# Reading an antibody interface, one step at a time

The starting design is an antibody Fv modelled against p53 and DNA damage-regulated protein 1 from Mucoromycota. Every structure and every shift in binding described here is computed, not measured.

Target sequence: MDLASQLEQAFAERERIADEILTNKQAVIDYDRRRNSNREGLRQFKNLRSDKKAWINMGNMFVKLPVEDAKKHIEREQNELSEKIDTARATIKNKTQVLEKLEGKDRLKGFDLKAISSDDLYGIARK

Starting design: VH: QVQLVQSGAEVKKPGASVKVSCKAFGYTFTDYIIHWVRQAPGQGLEWVGWIDPLLDIINYAQKFQGRVTMTRDTSISTAYMELSRLRSDDTAVYYCARAVGYMGYLDIWGQGTMVTVSS VL: DIQMTQSPSSVSASVGDRVTIACRASESVSSYLNWYQQRPGKAPQLLIYAASNLQSGVPSRFSGSGSGTDFTLTINSLQPEDFATYYCQQSFGGPATFGGGTKLEIK

The predicted pose of the binder on its target:
Amino acid sequence: MDLASQLEQAFAERERIADEILTNKQAVIDYDRRRNSNREGLRQFKNLRSDKKAWINMGNMFVKLPVEDAKKHIEREQNELSEKIDTARATIKNKTQVLEKLEGKDRLKGFDLKAISSDDLYGIARK
Amino acid sequence: QVQLVQSGAEVKKPGASVKVSCKAFGYTFTDYIIHWVRQAPGQGLEWVGWIDPLLDIINYAQKFQGRVTMTRDTSISTAYMELSRLRSDDTAVYYCARAVGYMGYLDIWGQGTMVTVSS
Amino acid sequence: DIQMTQSPSSVSASVGDRVTIACRASESVSSYLNWYQQRPGKAPQLLIYAASNLQSGVPSRFSGSGSGTDFTLTINSLQPEDFATYYCQQSFGGPATFGGGTKLEIK
């Protein structure tokens, strides 16, 4: 394998891992937005009778449920979303470590590849 | 031992800025959210905002939007809060506190930093 | 924003008394309600998280209960070191908000 092909493989591997990190960061943002939307949905059930029906988002479809059952579903989903956030954060940490190891390997092979800093990688969401 | 250690007291004039630091000891800094909470003399606790030091994600209370900046330096396990265009009613003790997760509770608090704004 | 209302704003009690402090949220926070103790001149300390769980090192005379919008902190057999201000705080999402505090004075 010539040097140009090795460089192309190093870039591709780093890009795949960086894309996975960014995907999980976006997932954290989306899960947090869903938690806030669910909290607003619970507010709209205020003063409704428990046997009255309301439309709720079940992820891939809207379902009409009694208010009591809708409240239970939303509260359960809040816990599930928090677990998903924790999992995504753990994945980001693990993949960041993998990316750092790849940068070390590239230096040992004599590649002059620019390191991706955690500030550059994680800072995208600020904008 | 797990602790958060904040920078020392500050005296500022109206219109100035202040930057308070919060250094973490005894745990992995990026595992926990850092909240900033202030308390004016004789008053209750007021939430200022939080930062996720792993992801560099921030959230500010609407009252402080445009005047507060939260940052961190993971190489020294330190969070920062900068408040600009200070007013006399910004006089308070400013706390940093560690939270467990995004729906978390504040299990470790810094000792507080007194910021006095006077002409 | 979710508003947190504590009552009473202050309470005076004797050593050995049972004291109950209430916290009401303007909208449901499920069980994501936490209690803090702040002694004069000190930083707040976590007492109870997720409505009813005692933080490590907190005496068993402290207990919490409630869900949704109505929550209670109870101190059984009040001790002199319990002189402090108590805050509730919701952690359900969005801006974390604190109650106004309840000052406990020991007679």
């Amino acid at each position: 394998m010539d040097l140009a092909s090795q460089l192309e493989q190093a870039f591709a591997e780093r890009e795949r891992i960086a894309d996975e990190i960014l995907t999980n960061k976006q997932a954290v943002i989306d899960y947090d937005r869903r938690r806030n939307s669910n909290r607003e949905g619970l507010r709209q059930f205020k003063n409704l009778r428990s046997d009255k029906k309301a439309w709720i988002n079940m992820g891939n479809m809207f379902v009409k449920l009694p208010v009591e059952d809708a409240k239970k579903h939303i509260e359960r989903e809040q816990n599930e979303l928090s677990e998903k956030i924790d999992t995504a954060r753990a994945t980001i940490k693990n993949k960041t470590q993998v990316l750092e190891k790849l940068e070390g390997k590239d230096r040992l092979k004599g590649f002059d590849l620019k390191a991706i800093s955690s500030d550059d990688l994680y800072g995208i969401a600020r904008k | 031992q797990v602790q958060l250690v904040q920078s020392g007291a500050e005296v500022k004039k109206p219109g100035a800025s202040v930057k308070v630091s919060c250094k973490a000891f005894g745990y992995t800094f990026t595992d926990y959210i850092i909240h900033w909470v202030r308390q004016a003399p004789g008053q209750g606790l007021e939430w200022v905002g939080w930062i996720d030091p792993l992801l560099d994600i921030i959230n500010y209370a609407q009252k402080f939007q445009g005047r507060v900046t939260m940052t961190r330096d993971t190489s020294i396990s330190t969070a920062y809060m900068e408040l600009s265009r200070l007013r006399s009613d910004d006089t308070a003790v400013y706390y940093c506190a560690r939270a467990v997760g995004y729906m978390g509770y504040l299990d470790i608090w810094g000792q507080g930093t007194m910021v006095t704004v006077s002409s | 924003d979710i508003q947190m209302t504590q009552s009473p704003s202050s309470v005076s009690a004797s050593v050995g008394d049972r004291v109950t402090i209430a916290c009401r949220a303007s909208e449901s926070v499920s069980s994501y309600l936490n209690w803090y103790q702040q002694r004069p001149g000190k930083a707040p300390q976590l007492l109870i998280y997720a409505a009813s769980n005692l933080q490590s090192g907190v005496p068993s005379r402290f207990s919490g209960s409630g869900s949704g919008t109505d929550f209670t902190l109870t101190i059984n057999s009040l001790q002199p070191e319990d002189f402090a201000t108590y805050y509730c705080q919701q952690s359900f999402g969005g801006p974390a908000t604190f109650g106004g505090g309840t000052k406990l004075e020991i007679k």

Numbering is sequential along each chain. Binder residues are marked VH or VL, and all others belong to the target.

The heavy chain gathers around target Arg89: VH Thr30 makes a backbone hydrogen bond with it, VH Asp52 forms a salt bridge, and VH Leu54 packs against it. VH Asp31 pairs with Lys93, VH Leu55 lies against Lys25, Val28 and Ile92, and VH Asp56, VH Ile58 and VH Met70 meet Arg126. In CDR-H3, VH Tyr102 rests on Ile85, and VH Met103 on Arg35 and Ser82. The light chain meets Arg39 through VL Ile2, VL Glu27 and VL Phe92, while VL Tyr32 hydrogen-bonds to Asn79.

## Step 1: VL G93A and G94Y

Both CDR-L3 glycines graze Arg39, and VL Gly94 also brushes Asn36. Would alanine and tyrosine here hurt how the binder sticks?

Prediction: No, likely no real effect. VL Ala93 packs against Arg39, and VL Tyr94 lies against Asp32 and Asn36, hydrogen-bonding to the former. VL Phe92 loses its contact with Gln78, which may offset these gains. The starting design stays.

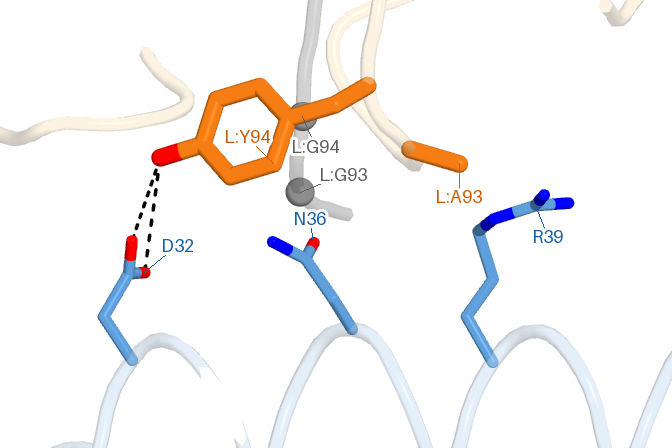
VL G93A and G94Y beside target Asp32, Asn36 and Arg39, with old side chains gray, new ones orange and target residues blue. Throughout, dashed lines are the polar contacts of just the one model drawn; the description keeps to bonds found in a majority of the models.

## Step 2: VH D56T

VH Asp56, in CDR-H2, packs against Arg126 and forms a salt bridge with it. Is the neutral threonine variant predicted to be the better binder?

Prediction: Yes, predicted better. VH Thr56 has no lasting contact, but VH Tyr102 gains packing with Arg35, VL Phe92 with Glu75, and VL Pro95 with Arg39. Arg39 loses its packing with VL Ile2 and its salt bridge to VL Glu27. Releasing Arg126 may let the Fv settle more favorably elsewhere. The change is carried forward.

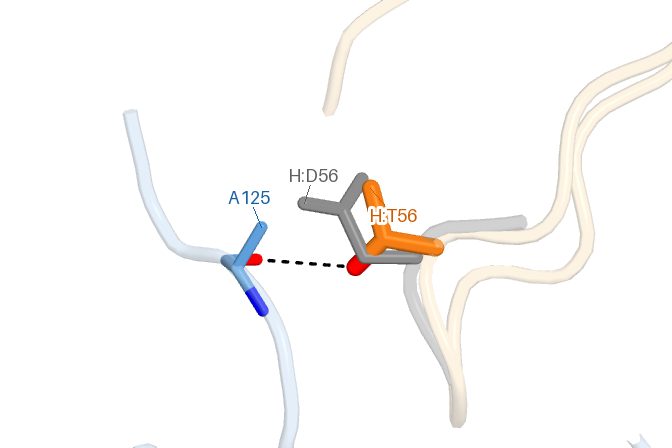
VH D56T near target Ala125, with the old binder laid onto the new pose.

## Step 3: VH Y102K and VL G93Y

VH Tyr102 now hydrogen-bonds to Asp32, makes a backbone hydrogen bond with Asp86, and packs against Arg35, Ser82 and Ile85. VL Gly93 skims Arg35 and Arg39. Would the binder bind better or worse with lysine and tyrosine in their places?

Prediction: Far worse, apparently. The variant cannot be placed reliably on the target. Losing a well-packed ring and putting a positive charge near Arg35 is a plausible cause, though the two changes are not separated. Neither is kept.

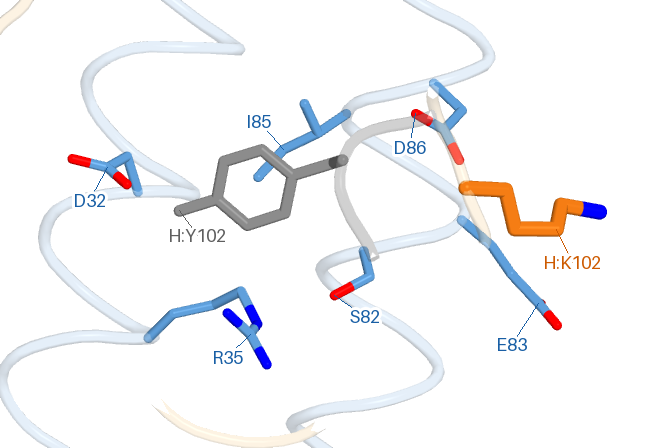
VH Y102K laid onto the earlier design's pose, with target Asp32, Arg35, Ser82, Glu83, Ile85 and Asp86.

## Step 4: VH L55F and M103P

VH Leu55, in CDR-H2, lies against Lys25 and Val28, and VH Met103 rests on Ser82. Would phenylalanine and proline hurt binding?

Prediction: Yes, they are predicted to hurt badly, and no trustworthy pose emerges. The ring may be too bulky for the leucine's place, or proline may bend CDR-H3 out of shape. Both are dropped.

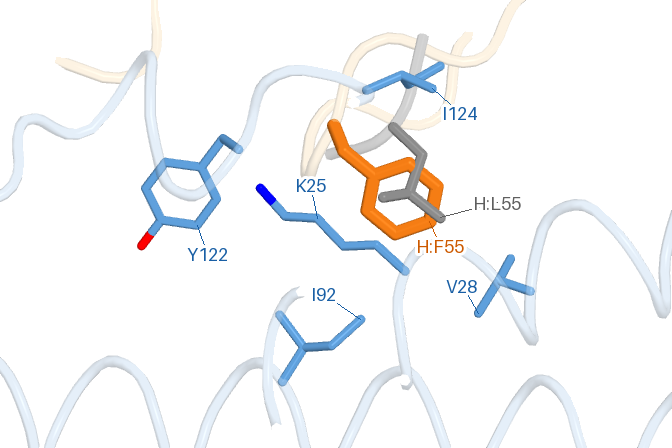
VH L55F with target Lys25, Val28, Ile92, Tyr122 and Ile124.

## Step 5: VH L54M and VL G94E

VH Leu54, in CDR-H2, packs against Arg89 and Ile92, while VL Gly94 just reaches Arg35 and Arg39. Is the variant with methionine and glutamate predicted to be the better binder?

Prediction: No, predicted comparable. VH Met54 preserves the leucine's packing, and VL Glu94 forms salt bridges with Arg35 and Arg39. VH Tyr102 gains contact with Arg89 but loses its hydrogen bond to Asp32, VL Phe92 loses its backbone bond with Arg35, and VH Ile57 leaves Ile29. Gains and losses seem to cancel, and the changes are not adopted.

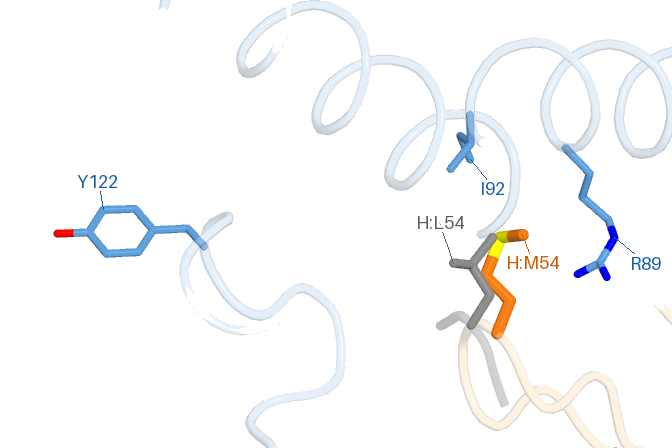
VH L54M with target Arg89, Ile92 and Tyr122.

## Step 6: VH T30F and L54Q

VH Thr30, in CDR-H1, makes a backbone hydrogen bond with Arg89, and VH Leu54 covers Arg89 and Ile92. Would binding be better or worse with phenylalanine and glutamine?

Prediction: Worse, apparently. VH Phe30 finds no stable partner, and VH Gln54 only grazes Arg89 and Ile92. A polar amide probably suits this patch less than leucine or methionine does, but the lost hydrogen bond could matter too. The best design so far is unchanged.

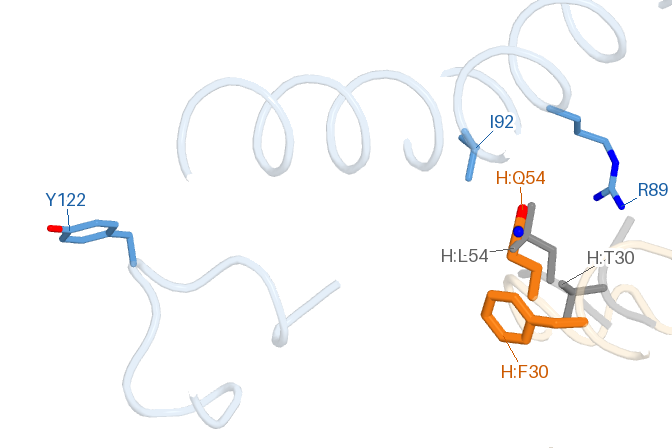
VH T30F and L54Q with target Arg89, Ile92 and Tyr122.

## Step 7: VH N59H and VL E27T

VH Asn59, in CDR-H2, lightly touches Asp32, Asn36 and Arg39. VL Glu27, in CDR-L1, now only brushes Leu42. Would histidine and threonine hurt how the binder sticks?

Prediction: No, they should help, actually. VH His59 hydrogen-bonds to Asp32, on a target helix, while VL Thr27 holds no steady contact. Histidine may reach the carboxylate more easily than the shorter asparagine, although this step alone cannot assign the credit. Both changes are carried forward.

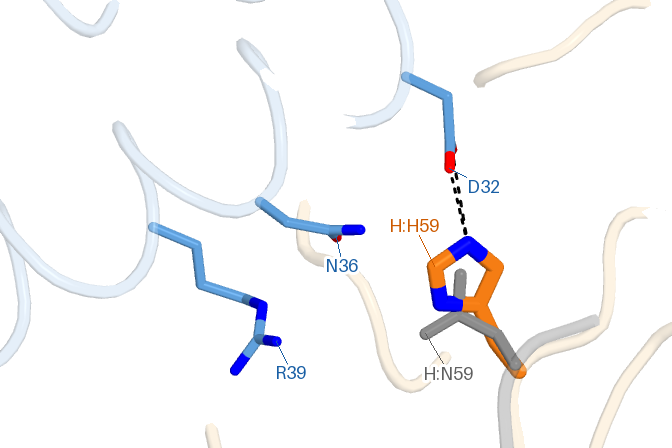
VH N59H with target Asp32, Asn36 and Arg39.

## Step 8: VH L55F and M103P

In the updated design, VH Leu55 still lies against Lys25 and Val28, and VH Met103 against Ser82. Is the phenylalanine and proline variant predicted to be the better binder in this setting?

Prediction: No, predicted far worse, again without a dependable pose. The changes from step 7 apparently do nothing to relieve the suspected crowding or loop strain. The pair is discarded.

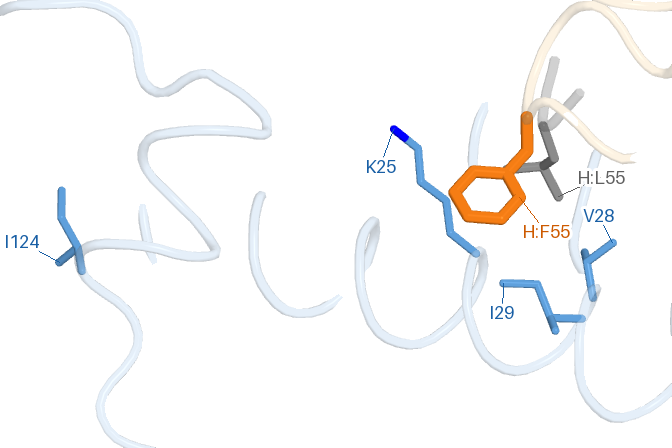
VH L55F with target Lys25, Val28, Ile29 and Ile124.

## Step 9: VL T27E

VL Thr27 has no regular partner on the target. Would the binder bind better or worse with glutamate restored?

Prediction: Neither, it should be similar. VL Glu27 forms a salt bridge with Arg39, which perhaps only repays the cost of drawing both charges out of water. Since this position makes little difference, the gain in step 7 probably comes from VH His59. VL Thr27 stays.

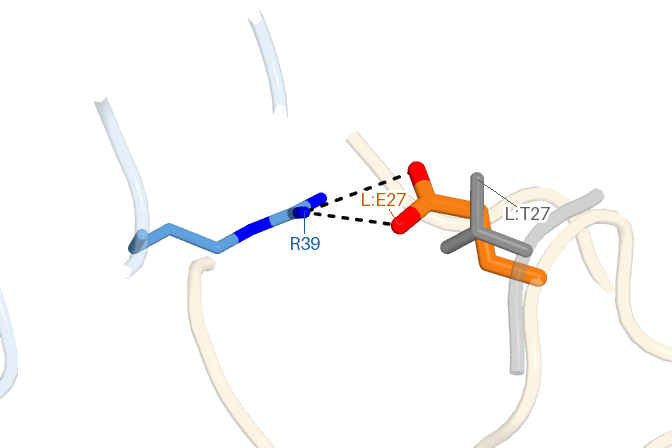
VL T27E with target Arg39.

## Step 10: VL S28D

VL Ser28, in CDR-L1, makes glancing contact with Glu75. Would aspartate hurt binding?

Prediction: No, likely no real effect. VL Asp28 makes no persistent contact, so it may have room to avoid the like charge of Glu75. The serine is retained.

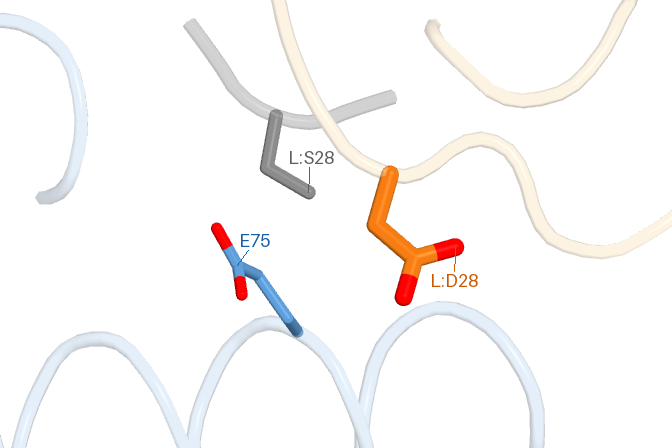
VL S28D with target Glu75.

## Step 11: VH G101S

VH Gly101, in CDR-H3, just reaches Asp86. Is the serine variant predicted to be the better binder?

Prediction: No, predicted comparable. VH Ser101 touches Asp86 just as lightly. VH Tyr102 loses its hydrogen bonds with Asp32 and Asp86, and VL Phe92 its backbone bond with Arg35, which suggests that these bonds are dispensable. The glycine stays.

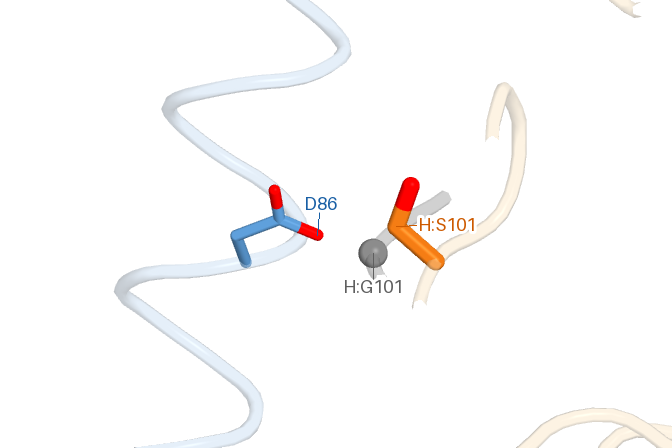
VH G101S with target Asp86.

## Step 12: VH L54E

VH Leu54 sits against Arg89 and Ile92. Would binding be better or worse with a glutamate beside that arginine?

Prediction: Far worse, with no reliable placement on the target. The position likely needs nonpolar packing against Ile92 and the carbon stem of Arg89 more than it needs an opposite charge. That fits the tolerated methionine and the poorer variant containing glutamine. The leucine remains.

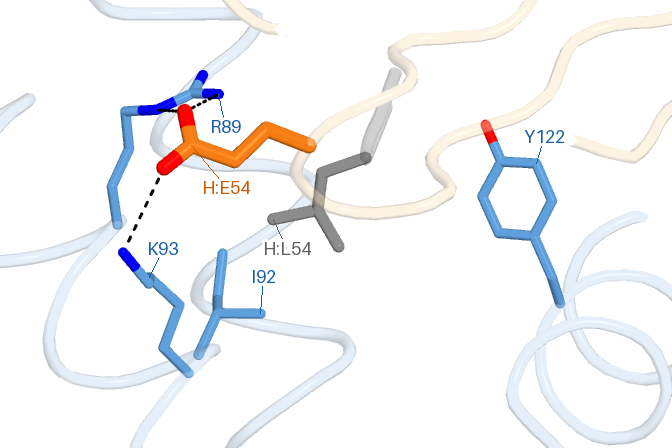
VH L54E with target Arg89, Ile92, Lys93 and Tyr122.

## Step 13: VH Y102D and VL Y32L

VH Tyr102 packs against Asp32 and Ile85 and has hydrogen bonds with Asp32 and Asp86. VL Tyr32, in CDR-L1, rests on Asn79 and hydrogen-bonds to it. Would aspartate and leucine hurt how the binder sticks?

Prediction: Yes, they are predicted to hurt. VH Asp102 forms a salt bridge with Arg35 and a hydrogen bond to Ser82, and still contacts Ile85 and Asp86. However, VL Leu32 hardly reaches Asn79, VL Phe92 loses its backbone bond with Arg35, and VL Pro95 comes off Arg39. The new polar contacts seem unable to make up for losing one or both rings. Neither change is kept.

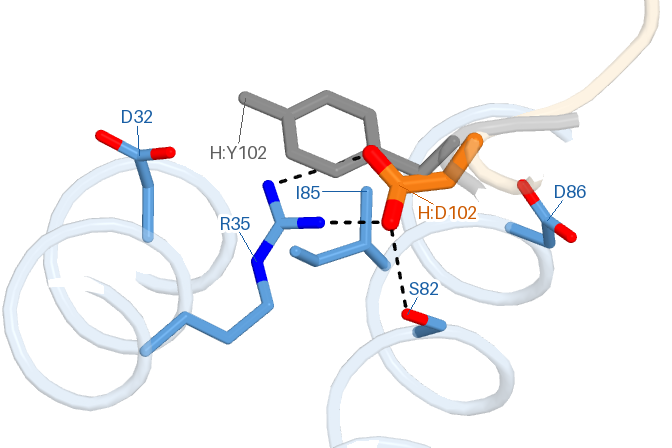
VH Y102D with target Asp32, Arg35, Ser82, Ile85 and Asp86.

## Step 14: VL G93F and G94D

In CDR-L3, VL Gly93 now has no steady contact, and VL Gly94 grazes Arg39. Is the variant with phenylalanine and aspartate predicted to be the better binder?

Prediction: Yes, predicted better. The pose shifts, yet neither new side chain settles on the target. VH Asp31 loses a backbone hydrogen bond with Arg89, and VH Tyr102 loses its bonds with Asp32 and Asp86. The contacts do not explain the gain. Both changes join the best design so far.

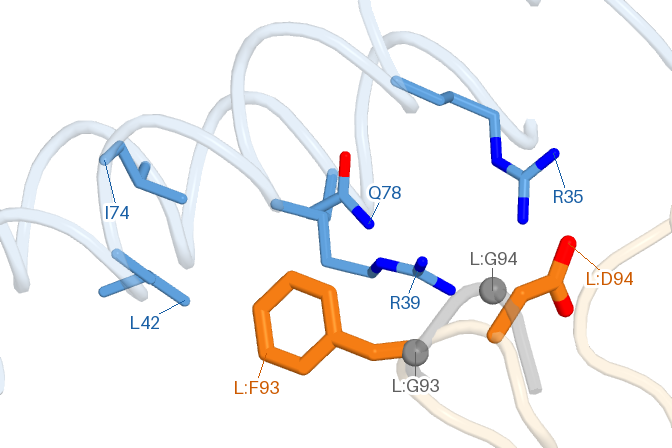
VL G93F and G94D with target Arg35, Arg39, Leu42, Ile74 and Gln78.

## Step 15: VH P53M

VH Pro53, in CDR-H2, makes no lasting contact with the target. Would the binder bind better or worse with methionine there?

Prediction: Worse, apparently. VH Met53 finds no partner either, and the Fv moves. VH Asp31 regains its backbone bond with Arg89, and VL Asp94 gains a salt bridge with Arg39 and a backbone bond with Arg43. Added contacts cannot account for the decline, so perhaps the rigid proline supports the loop's shape. It stays.

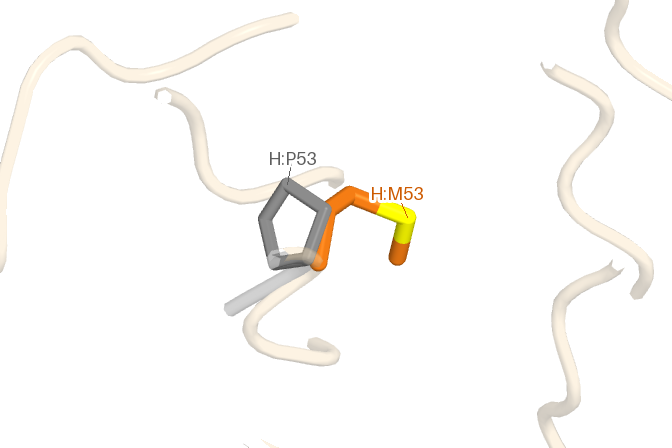
VH P53M, with no target residue close enough to be drawn.

## Step 16: VH D31K and D52E

Neither VH Asp31, in CDR-H1, nor VH Asp52, in CDR-H2, holds the target steadily in the current pose. Would lysine and glutamate hurt binding?

Prediction: Yes, they are predicted to hurt a great deal. In a shifted pose, VH Lys31 makes a backbone bond with Arg89, VH Glu52 packs and pairs with that arginine, and VH Tyr102 recovers its bonds with Asp32 and Asp86. These contacts leave the drop unexplained. Lysine may be repelled by Arg89 and Lys93, or the longer glutamate may displace its loop. Both are dropped.

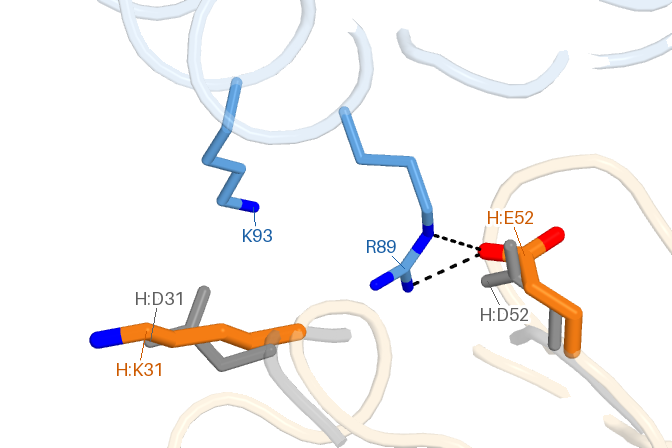
VH D31K and D52E with target Arg89 and Lys93.

## Step 17: VH H59N and M103P

VH His59 has no steady contact in this pose, and VH Met103 only brushes Arg35. Is the variant with asparagine and proline predicted to be the better binder?

Prediction: No, predicted far worse. VH Asn59 hydrogen-bonds to Asn36, and VH Pro103 skims Arg35. As the pose moves, VH Asp31 and VH Tyr102 gain contact with Arg89, and VL Ser28 bonds to Glu75. Every variant containing VH Pro103 fares much worse, which points to a distorted CDR-H3, but the proline is never tried alone and losing the histidine may contribute. Neither change is kept.

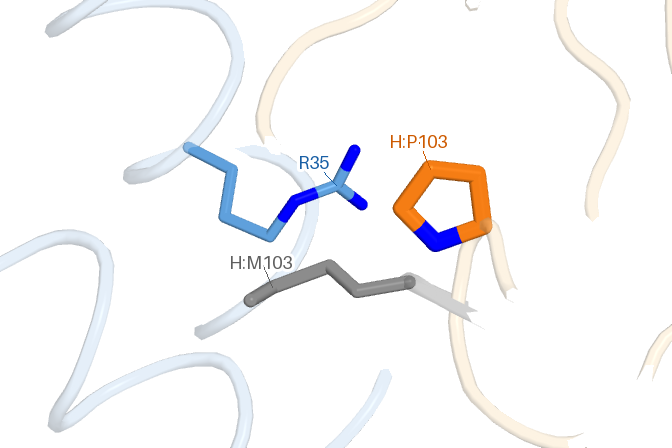
VH M103P near target Arg35, with the old binder laid onto the new pose.

## What this target wants from a binder

The best design overall carries VH D56T and N59H with VL E27T, G93F and G94D: VH: QVQLVQSGAEVKKPGASVKVSCKAFGYTFTDYIIHWVRQAPGQGLEWVGWIDPLLTIIHYAQKFQGRVTMTRDTSISTAYMELSRLRSDDTAVYYCARAVGYMGYLDIWGQGTMVTVSS VL: DIQMTQSPSSVSASVGDRVTIACRASTSVSSYLNWYQQRPGKAPQLLIYAASNLQSGVPSRFSGSGSGTDFTLTINSLQPEDFATYYCQQSFFDPATFGGGTKLEIK

It is predicted to bind far better than the starting design. Its modelled interface is only moderately confident, and the contact that persists is VH Tyr102 packing against Arg35 on a target helix.

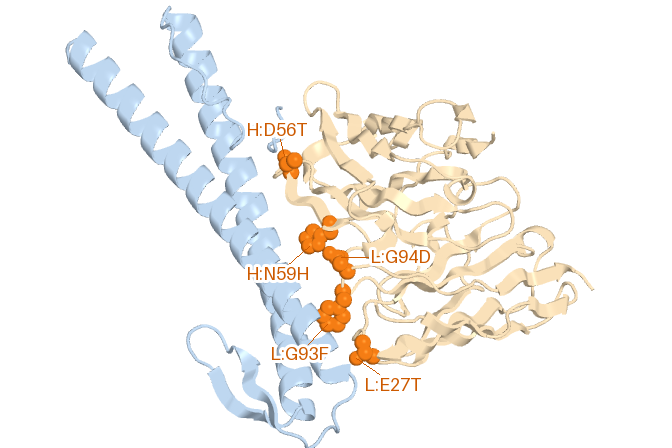
The whole final complex, with the target pale blue, the binder pale orange and side chains that differ from the start as orange spheres.

The predictions favor tyrosine at VH 102 against Arg35, and a nonpolar side chain, leucine or methionine, at VH 54 near Arg89 and Ile92. They prefer threonine to aspartate at VH 56, and probably histidine at VH 59, which reaches Asp32 in an earlier pose. Phenylalanine and aspartate at VL 93 and 94 are favored as a pair, for unclear reasons. VL 27, VL 28 and VH 101 tolerate the alternatives tried.

The predictions disfavor glutamate at VH 54 and methionine in place of VH Pro53. From paired changes only, they also caution against proline at VH 103, a charge at VH 102, phenylalanine at VH 30 or 55, leucine at VL 32, and VH D31K with D52E. Although this surface is rich in arginine, no variant whose new side chain forms a salt bridge improves predicted binding, so preserving packing and loop shape appears to matter more than adding charge pairs.